The target was a type III secretion system chaperone from Lampropedia aestuarii, possibly a single domain of it: MSADQLLQEASQKLGCTLAFNYAGVASLRVDAEHQIDLEKQEGSNNLLIIGVIGALPAKQSAMYLTELLAANLFGVQTQGFQPALDPVRQELLLWQSFSDTENVAEFVQRLEILAQLLEHWKQRLAAQPGAQMPAASTALAQAASELRIESMLRV

The starting design was a 93-residue minibinder: SELDKEIKKLGKELAAKQGLKVSWLYNLKGHTYGSTLGMDGDDLIMEMKLVKKAKDGEEVSDDDIEKLIEKQKKDALKWLKDQLANPPRKERR

Co-folded model of the target and the binder:
């Protein structure tokens, strides 16, 4: 199944139109806070799933970069998404290559996982360095409940 | 309106440059709404629809929908400005 056909089927499950533009990029925004881009890889059925965590803070940037590198150790804290810095936009990203294009359910699950990771890492960027996030568990639970990515991505 | 004019101008500019298709998902009073900005031929199309009604969701008034449509327009304009200012990451590879 092609990446184009995957997006057509995923659109039906999401209830919104998800399609590549002429540049081979598909864009999805969740409450304008979570930015997800999908890039078609030419010459294959693979696509990249890309989420934007946010701008790299100008203060203590090395601390945030170190935290993301540590989280990526064997992929344990990023669930198969890889952290990266976009040096042109000065943005922190999570990305993954997706190749199982016959598996629409797995693709939708990867989008749900990405949205949860984006929310988590955005909250860590908002926290003051060296301090625990205020009511971090409550904030994550409330944000996840309000976004309800699972409910928005299910039938 | 002035917002509609600017969205149409920038939307057509982006469409000519790389094509125009983007979707949003919104939560409104527990319900999920989907929005899409794109082209149908030479016409810029911006739509909003209910995707999933929540069992525990609150009632949605016409005023709520009007406010969401205005939010969608502002989000679309912000997104269009960002896209025109920044080439796609794919083009940098």
């Amino acid at each position: 199944m092609s990446a184009d056909q995957l997006l057509q089927e995923a659109s039906q499950k999401l209830g919104c139109t998800l399609a590549f533009n002429y540049a081979g990029v598909a864009s999805l925004r969740v409450d304008a806070e979570h930015q997800i881009d999908l890039e078609k890889q030419e010459g294959s059925n693979n696509l990249l799933i890309i989420g934007v965590i946010g701008a790299l803070p100008a203060k203590q940037s090395a601390m945030y970069l170190t935290e993301l590198l540590a989280a990526n150790l064997f992929g344990v804290q990023t669930q198969g998404f890889q952290p990266a810095l976009d040096p042109v936009r000065q943005e922190l990203l999570l990305w993954q290559s997706f190749s199982d294009t016959e598996n629409v359910a797995e693709f939708v699950q990867r989008l749900e996982i990405l949205a949860q990771l984006l929310e988590h890492w955005k909250q860590r960027l908002a926290a003051q360095p060296g301090a625990q996030m205020p009511a971090a568990s409550t904030a994550l639970a409330q944000a996840a409940s309000e976004l309800r990515i699972e409910s928005m991505l299910r039938v | 309106s002035e917002l509609d004019k600017e969205i149409k101008k920038l939307g057509k500019e982006l469409a000519a440059k790389q094509g125009l298709k983007v979707s949003w998902l919104y939560n409104l009073k527990g319900h999920t709404y989907g929005s899409t900005l794109g082209m149908d031929g030479d016409d810029l199309i911006m739509e909003m629809k209910l995707v999933k009604k929540a069992k525990d969701g609150e009632e949605v008034s016409d005023d709520d929908i009007e406010k969401l449509i205005e939010k969608q327009k502002k989000d679309a304009l912000k997104w269009l400005k960002d896209q025109l200012a920044n080439p796609p990451r794919k083009e940098r590879r």

The site had two main parts. The binder's first strand paired with the target strand around Ser27 to Arg29, placing binder Leu25 against target Cys16 and Leu28. The binder's arginine-rich tail lay across target Asp37, Glu39, Asp86 and Glu91, an acidic patch that also bordered the target's own Arg89.

All structures and binding effects here came from computation, not experiment. Each step mutated the template, meaning the best binder so far.

## Step 1: Asn86Arg

Under Asn86Arg, predicted binding was worse. In the binder's tail, Asn86 had rested against target Arg89. The arginine reached target Glu91 but brought positive charge beside target Arg89, which lost its salt bridge to binder Asp82. Repulsion probably outweighed the new attraction.

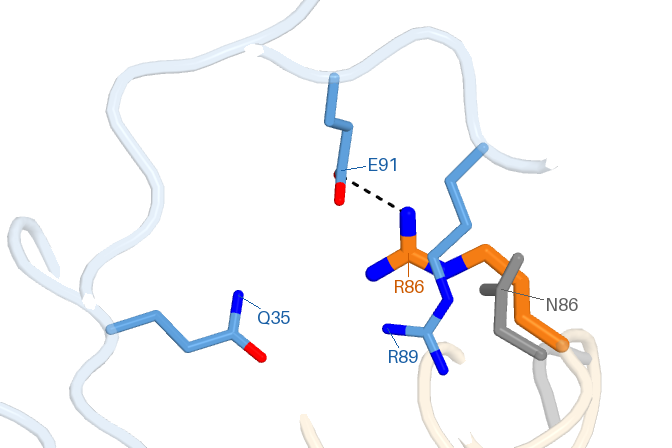
Asn86Arg near target Arg89 and Glu91, with the old side chain gray, the new one orange and target residues blue. The close-ups each come from a single predicted structure, whose polar contacts are dashed; the text goes by what most predictions agree on, which may be fewer bonds.

## Step 2: Leu25Gly, Arg89Ala, Lys90Gln, Arg92Glu

This variant's affinity was estimated to be far below the template's, and no reliable complex emerged. Glycine removed the strand's hydrophobic contact with target Cys16 and Leu28, while the tail lost positive charges and gained a negative one facing acidic residues. Either could have been damaging.

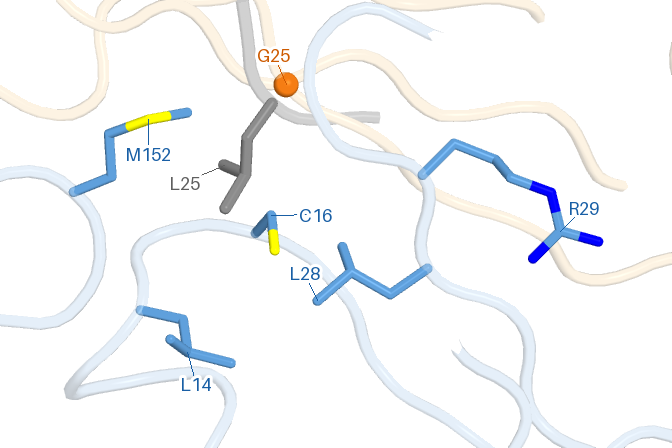
Leu25Gly, laid onto the template's pose, near target Cys16 and Leu28.

## Step 3: Pro88Phe

Under Pro88Phe, computed affinity went down. The tail proline had only grazed target Val25; phenylalanine packed against it, and the binder shifted. Proline's rigidity may have mattered more than added hydrophobic contact.

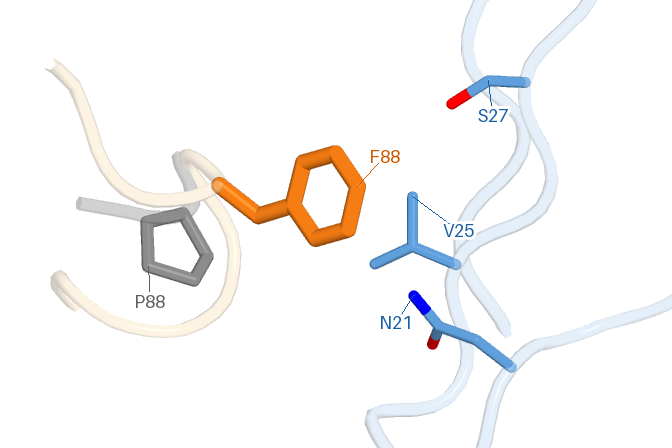
Pro88Phe beside target Val25.

## Step 4: Arg89Asn

The modelled complex bearing Arg89Asn was likely looser than the template's. Binder Arg89 had formed salt bridges with target Asp37, Asp86 and Glu91 and lain against target Leu93. Asparagine only hydrogen-bonded to target Asp37, apparently lacking the reach and charge this acidic cluster suited.

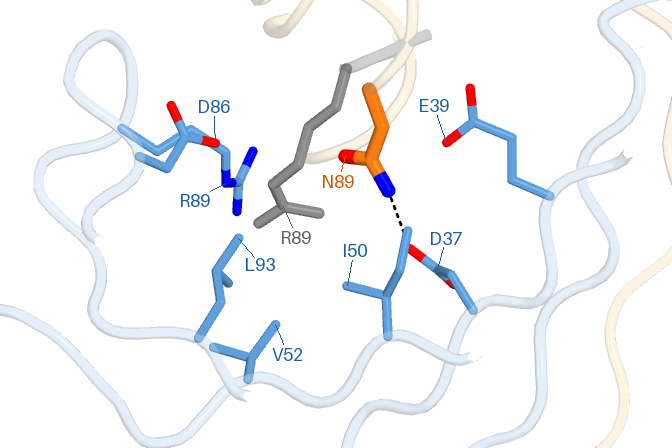
Arg89Asn among target Asp37, Asp86 and Leu93.

## Step 5: Lys90Ala

In this binder, Lys90Ala did not appreciably alter predicted binding. The tail lysine had hydrogen-bonded to the backbone of target Ala23 and Lys40 and leaned on target Glu39. Alanine hardly reached the surface, but new contacts from binder Pro88 and Arg93 may have compensated.

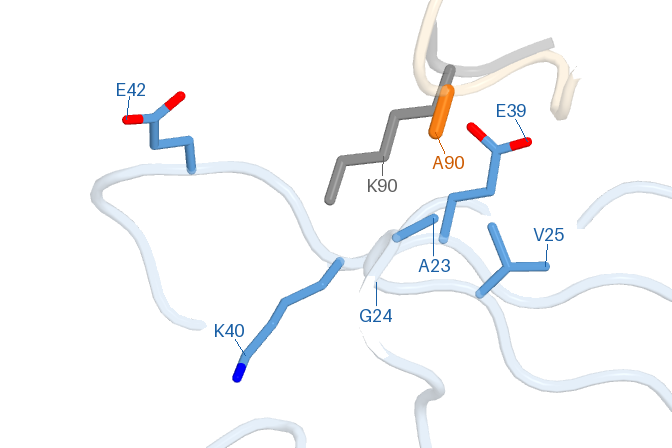
Lys90Ala near target Ala23, Glu39 and Lys40.

## Step 6: Trp24Asp, Val51Thr, Pro88Val, Lys90Asn

Under these mutations, predicted binding was far worse, with no dependable placement of the binder. They removed the tryptophan lying against target Arg29, made the contact with target Gly15 more polar, and altered the tail. Their separate effects could not be resolved.

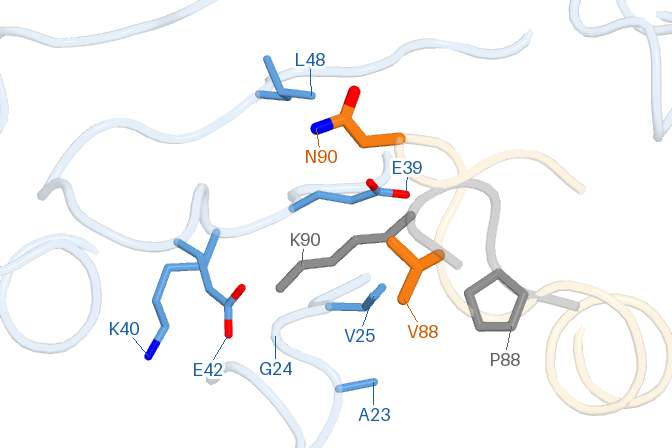
Lys90Asn and Pro88Val near target Ala23, Val25 and Glu39.

## Step 7: Gly11Ala

The Gly11Ala variant's affinity was estimated to be higher than the template's, and it became the new template. Neither residue made steady target contact from this position in the first helix. Alanine favors helices more than glycine does, so it may have steadied the fold. The binder also shifted, bringing its Lys21 against target Ala19 and Asn21.

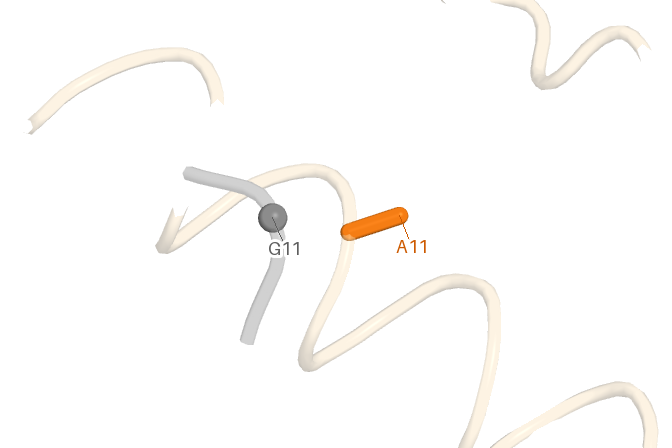
Gly11Ala, with no target residue close enough to draw.

## Step 8: Gly19Ala, Val51Ser, Lys52Leu, Arg89His

Under these mutations, computed affinity fell sharply. Binder His89 hydrogen-bonded to target Asp86 but lacked arginine's salt bridges, echoing step 4. Binder positions 51 and 52 lost contacts with target Gln142, Ser145 and Glu146. The new loop alanine packed against target Asn21 and Tyr22, while neighboring binder Gln18 lost its backbone bond to the latter. Any of these changes could have contributed.

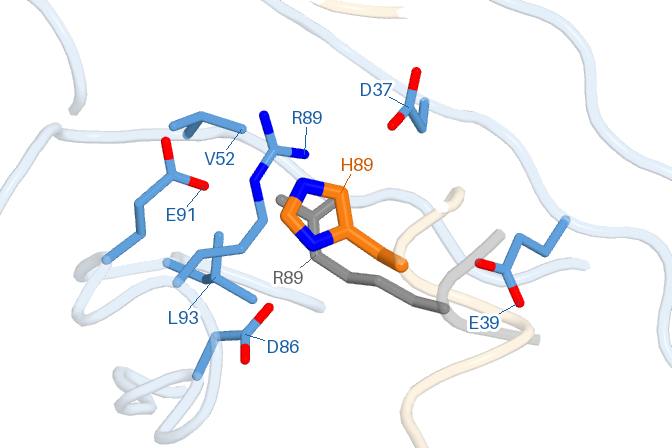
Arg89His among target Asp37, Asp86 and Glu91.

## Step 9: Leu25Met, Thr32Val, Val51Thr, Lys90Arg

The modelled complex bearing these mutations was likely much looser than the template's. Methionine preserved the strand pairing, and arginine kept most of lysine's interactions. However, valine could not make threonine's hydrogen bond to target Gln142, and backbone bonds to target Glu146 and Tyr22 disappeared. Individually conservative mutations had together moved the binder.

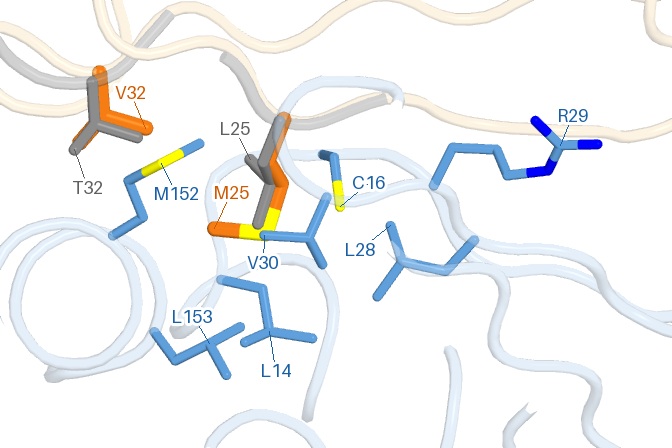
Leu25Met and Thr32Val with target Cys16, Leu28 and Leu153.

## Step 10: Asn86Arg

In the template carrying Ala11, Asn86Arg reduced predicted binding. As in step 1, it paired with target Glu91 but sat close to target Arg89, which lost its bridge to binder Asp82. The repetition strengthened the case for charge repulsion.

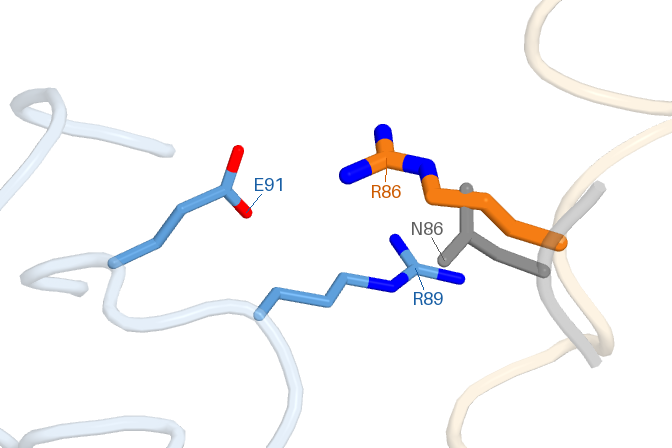
Asn86Arg beside target Arg89 and Glu91.

## Step 11: Ser61Asp

Under Ser61Asp, predicted binding was worse. This loop position had no lasting target contact with either side chain. The binder shifted, but the contacts did not explain the loss.

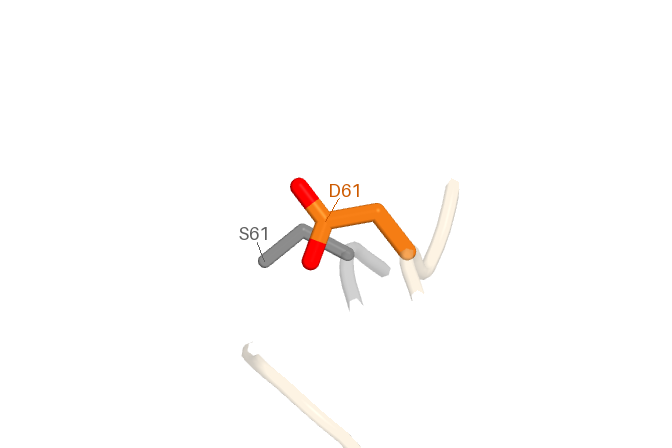
Ser61Asp, with no target residue within drawing range.

## Step 12: Tyr26Glu, Met46Tyr, Leu50Lys, Lys52Phe

This variant's affinity was estimated to be far below the template's, and its binding position was uncertain. Binder Tyr26 had lain against target Asp31, while the other positions had met the target's C-terminal stretch, including Gln142, Ser145 and Leu153. Swapping charged and hydrophobic side chains may have disturbed those contacts or the binder's own sheet.

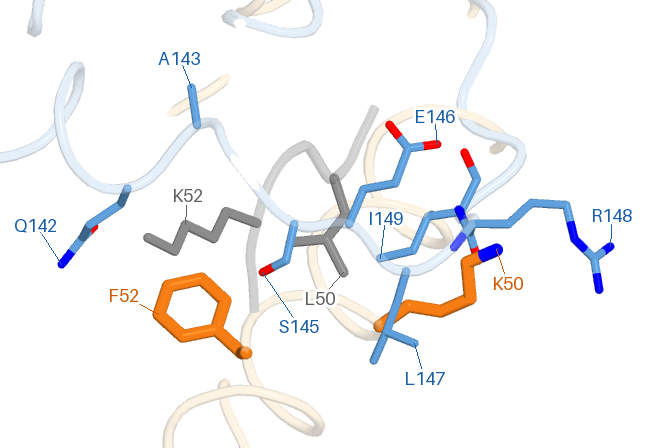
Lys52Phe and Leu50Lys, laid onto the template's pose, near target Gln142, Ser145 and Glu146.

## Step 13: Val22Phe

Under Val22Phe, computed affinity dropped steeply. At the start of the pairing strand, valine had rested on target Ser27. Phenylalanine also reached target Arg29, and the binder moved. The ring was probably too bulky here, and it sacrificed valine's strong preference for strands.

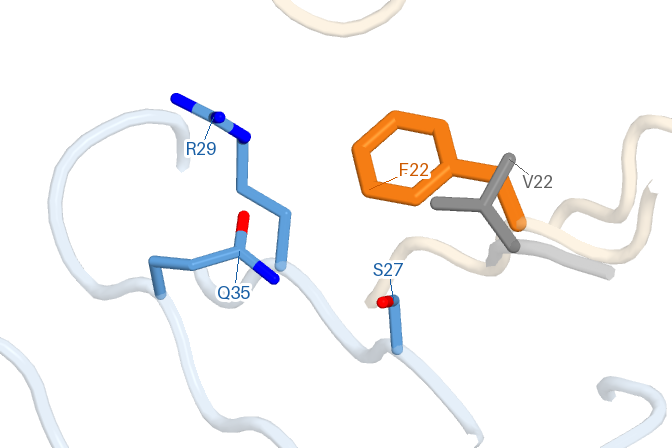
Val22Phe against target Ser27 and Arg29.

## Step 14: Lys21Phe, Thr36Ser, Ile45Gln, Lys53Ile

The modelled complex bearing these mutations was likely looser than the template's. In the loop before the pairing strand, phenylalanine kept lysine's contact with target Ala19 and exchanged target Asn21 for Thr17. The other positions lost only glancing contacts. Replacing threonine and isoleucine, both good strand formers, may have weakened the binder's sheet.

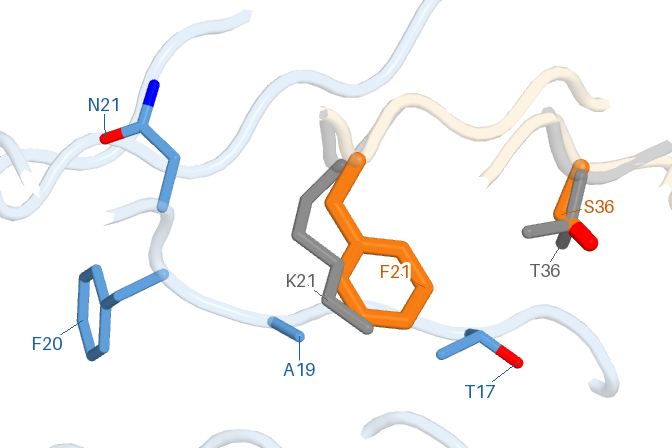
Lys21Phe and Thr36Ser near target Thr17, Ala19 and Asn21.

## Step 15: Leu20Val, Lys21Glu, Gly30Gln, Val51Ala

In this binder, these mutations greatly reduced predicted binding and left no convincing docked arrangement. They reversed a charge near target Ala19 and Asn21, shortened hydrophobic side chains, including the one against target Gly15, and replaced a loop glycine. No single cause stood out.

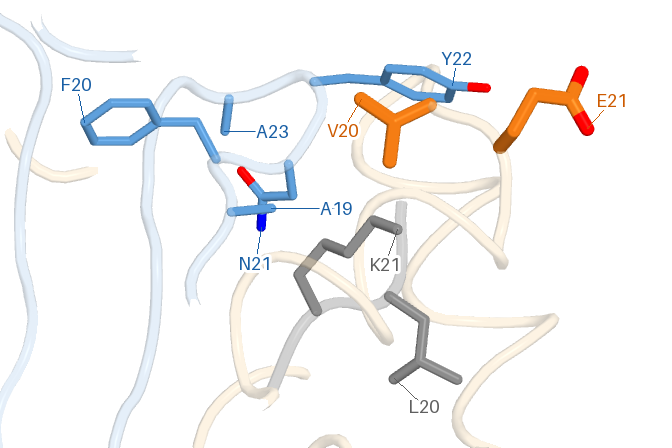
Lys21Glu and Leu20Val, laid onto the template's pose, near target Ala19 and Asn21.

## Step 16: Tyr26Asp

Under Tyr26Asp, predicted binding was essentially unaffected, and the template stayed. Tyrosine had lain against target Asp31 from the pairing strand. Aspartate hydrogen-bonded to the backbone of target Asp31 and Ala32, and binder Asp75 gained a salt bridge to target Arg29. These gains plausibly offset repulsion from target Asp31.

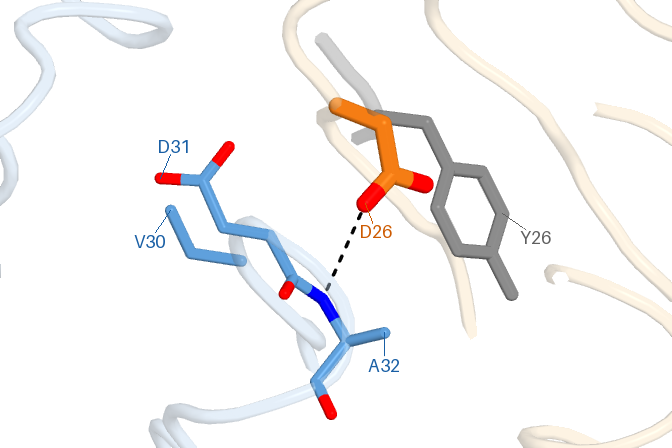
Tyr26Asp beside target Asp31 and Ala32.

## Step 17: Gln18Tyr, Lys21Gly, His31Asn, Arg92Tyr

This variant's affinity was estimated to be higher than the template's, so it was kept. Binder Gly21 gave up lysine's packing but made a backbone hydrogen bond with target Ser27, perhaps because its flexibility let the strand pairing extend. In the tail, Tyr92 replaced a salt bridge to target Asp86 with a hydrogen bond and packing, still covering target Val88. Binder Tyr18 retained the backbone bond to target Tyr22, and position 31 remained without steady contact. No mutation could be credited alone.

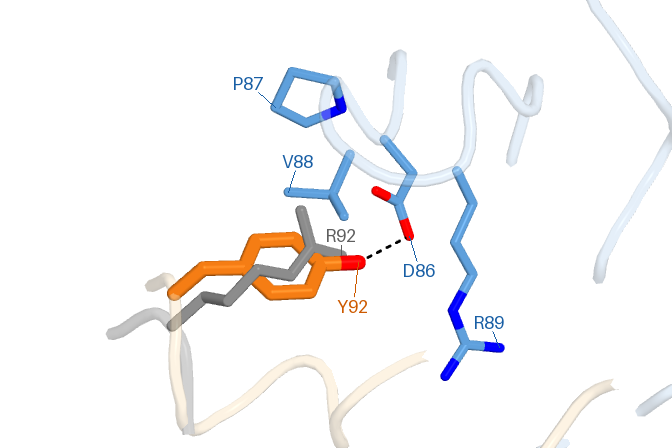
Arg92Tyr against target Asp86 and Val88.

## The resulting design

The best design carried Gly11Ala, Gln18Tyr, Lys21Gly, His31Asn and Arg92Tyr, and was predicted to bind far better than the start, with a confidently modelled interface: SELDKEIKKLAKELAAKYGLGVSWLYNLKGNTYGSTLGMDGDDLIMEMKLVKKAKDGEEVSDDDIEKLIEKQKKDALKWLKDQLANPPRKEYR

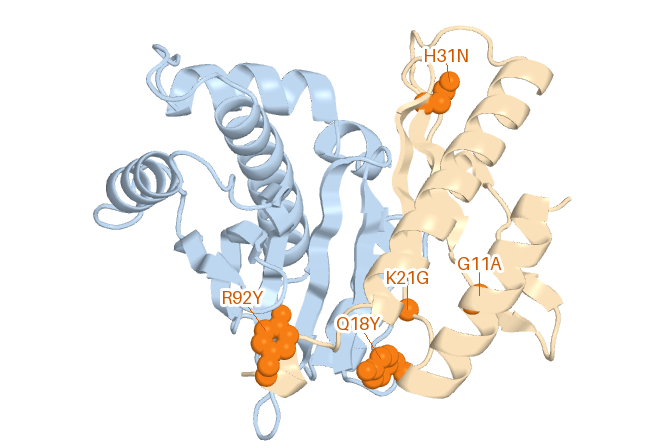
The whole final complex, with the target pale blue, the binder pale orange and the mutated side chains as orange spheres.

## What this target wants

The predictions favored a binder whose residues 21 to 27 followed the target's exposed strand, making backbone bonds to target Ser27, Arg29 and Asp31. Binder position 22 suited compact valine over phenylalanine. Binder Trp24 against target Arg29, Leu25 against target Cys16 and Leu28, and Val51 against target Gly15 supplied packing. Every variant replacing them fared much worse, though always with other mutations present.

In the tail, the predictions favored arginine at binder position 89, long and positive enough to span the acidic cluster, along with proline at 88 and neutral asparagine at 86. Positions 26 and 90 were more tolerant. Helix-friendly alanine helped at 11, while Gly21 and Tyr92 were supported only as part of a combination.

The changes to avoid were extra positive charge beside target Arg89, shorter neutral residues at binder position 89, and aromatic rings at 22 or 88, where more contact came with weaker predicted binding.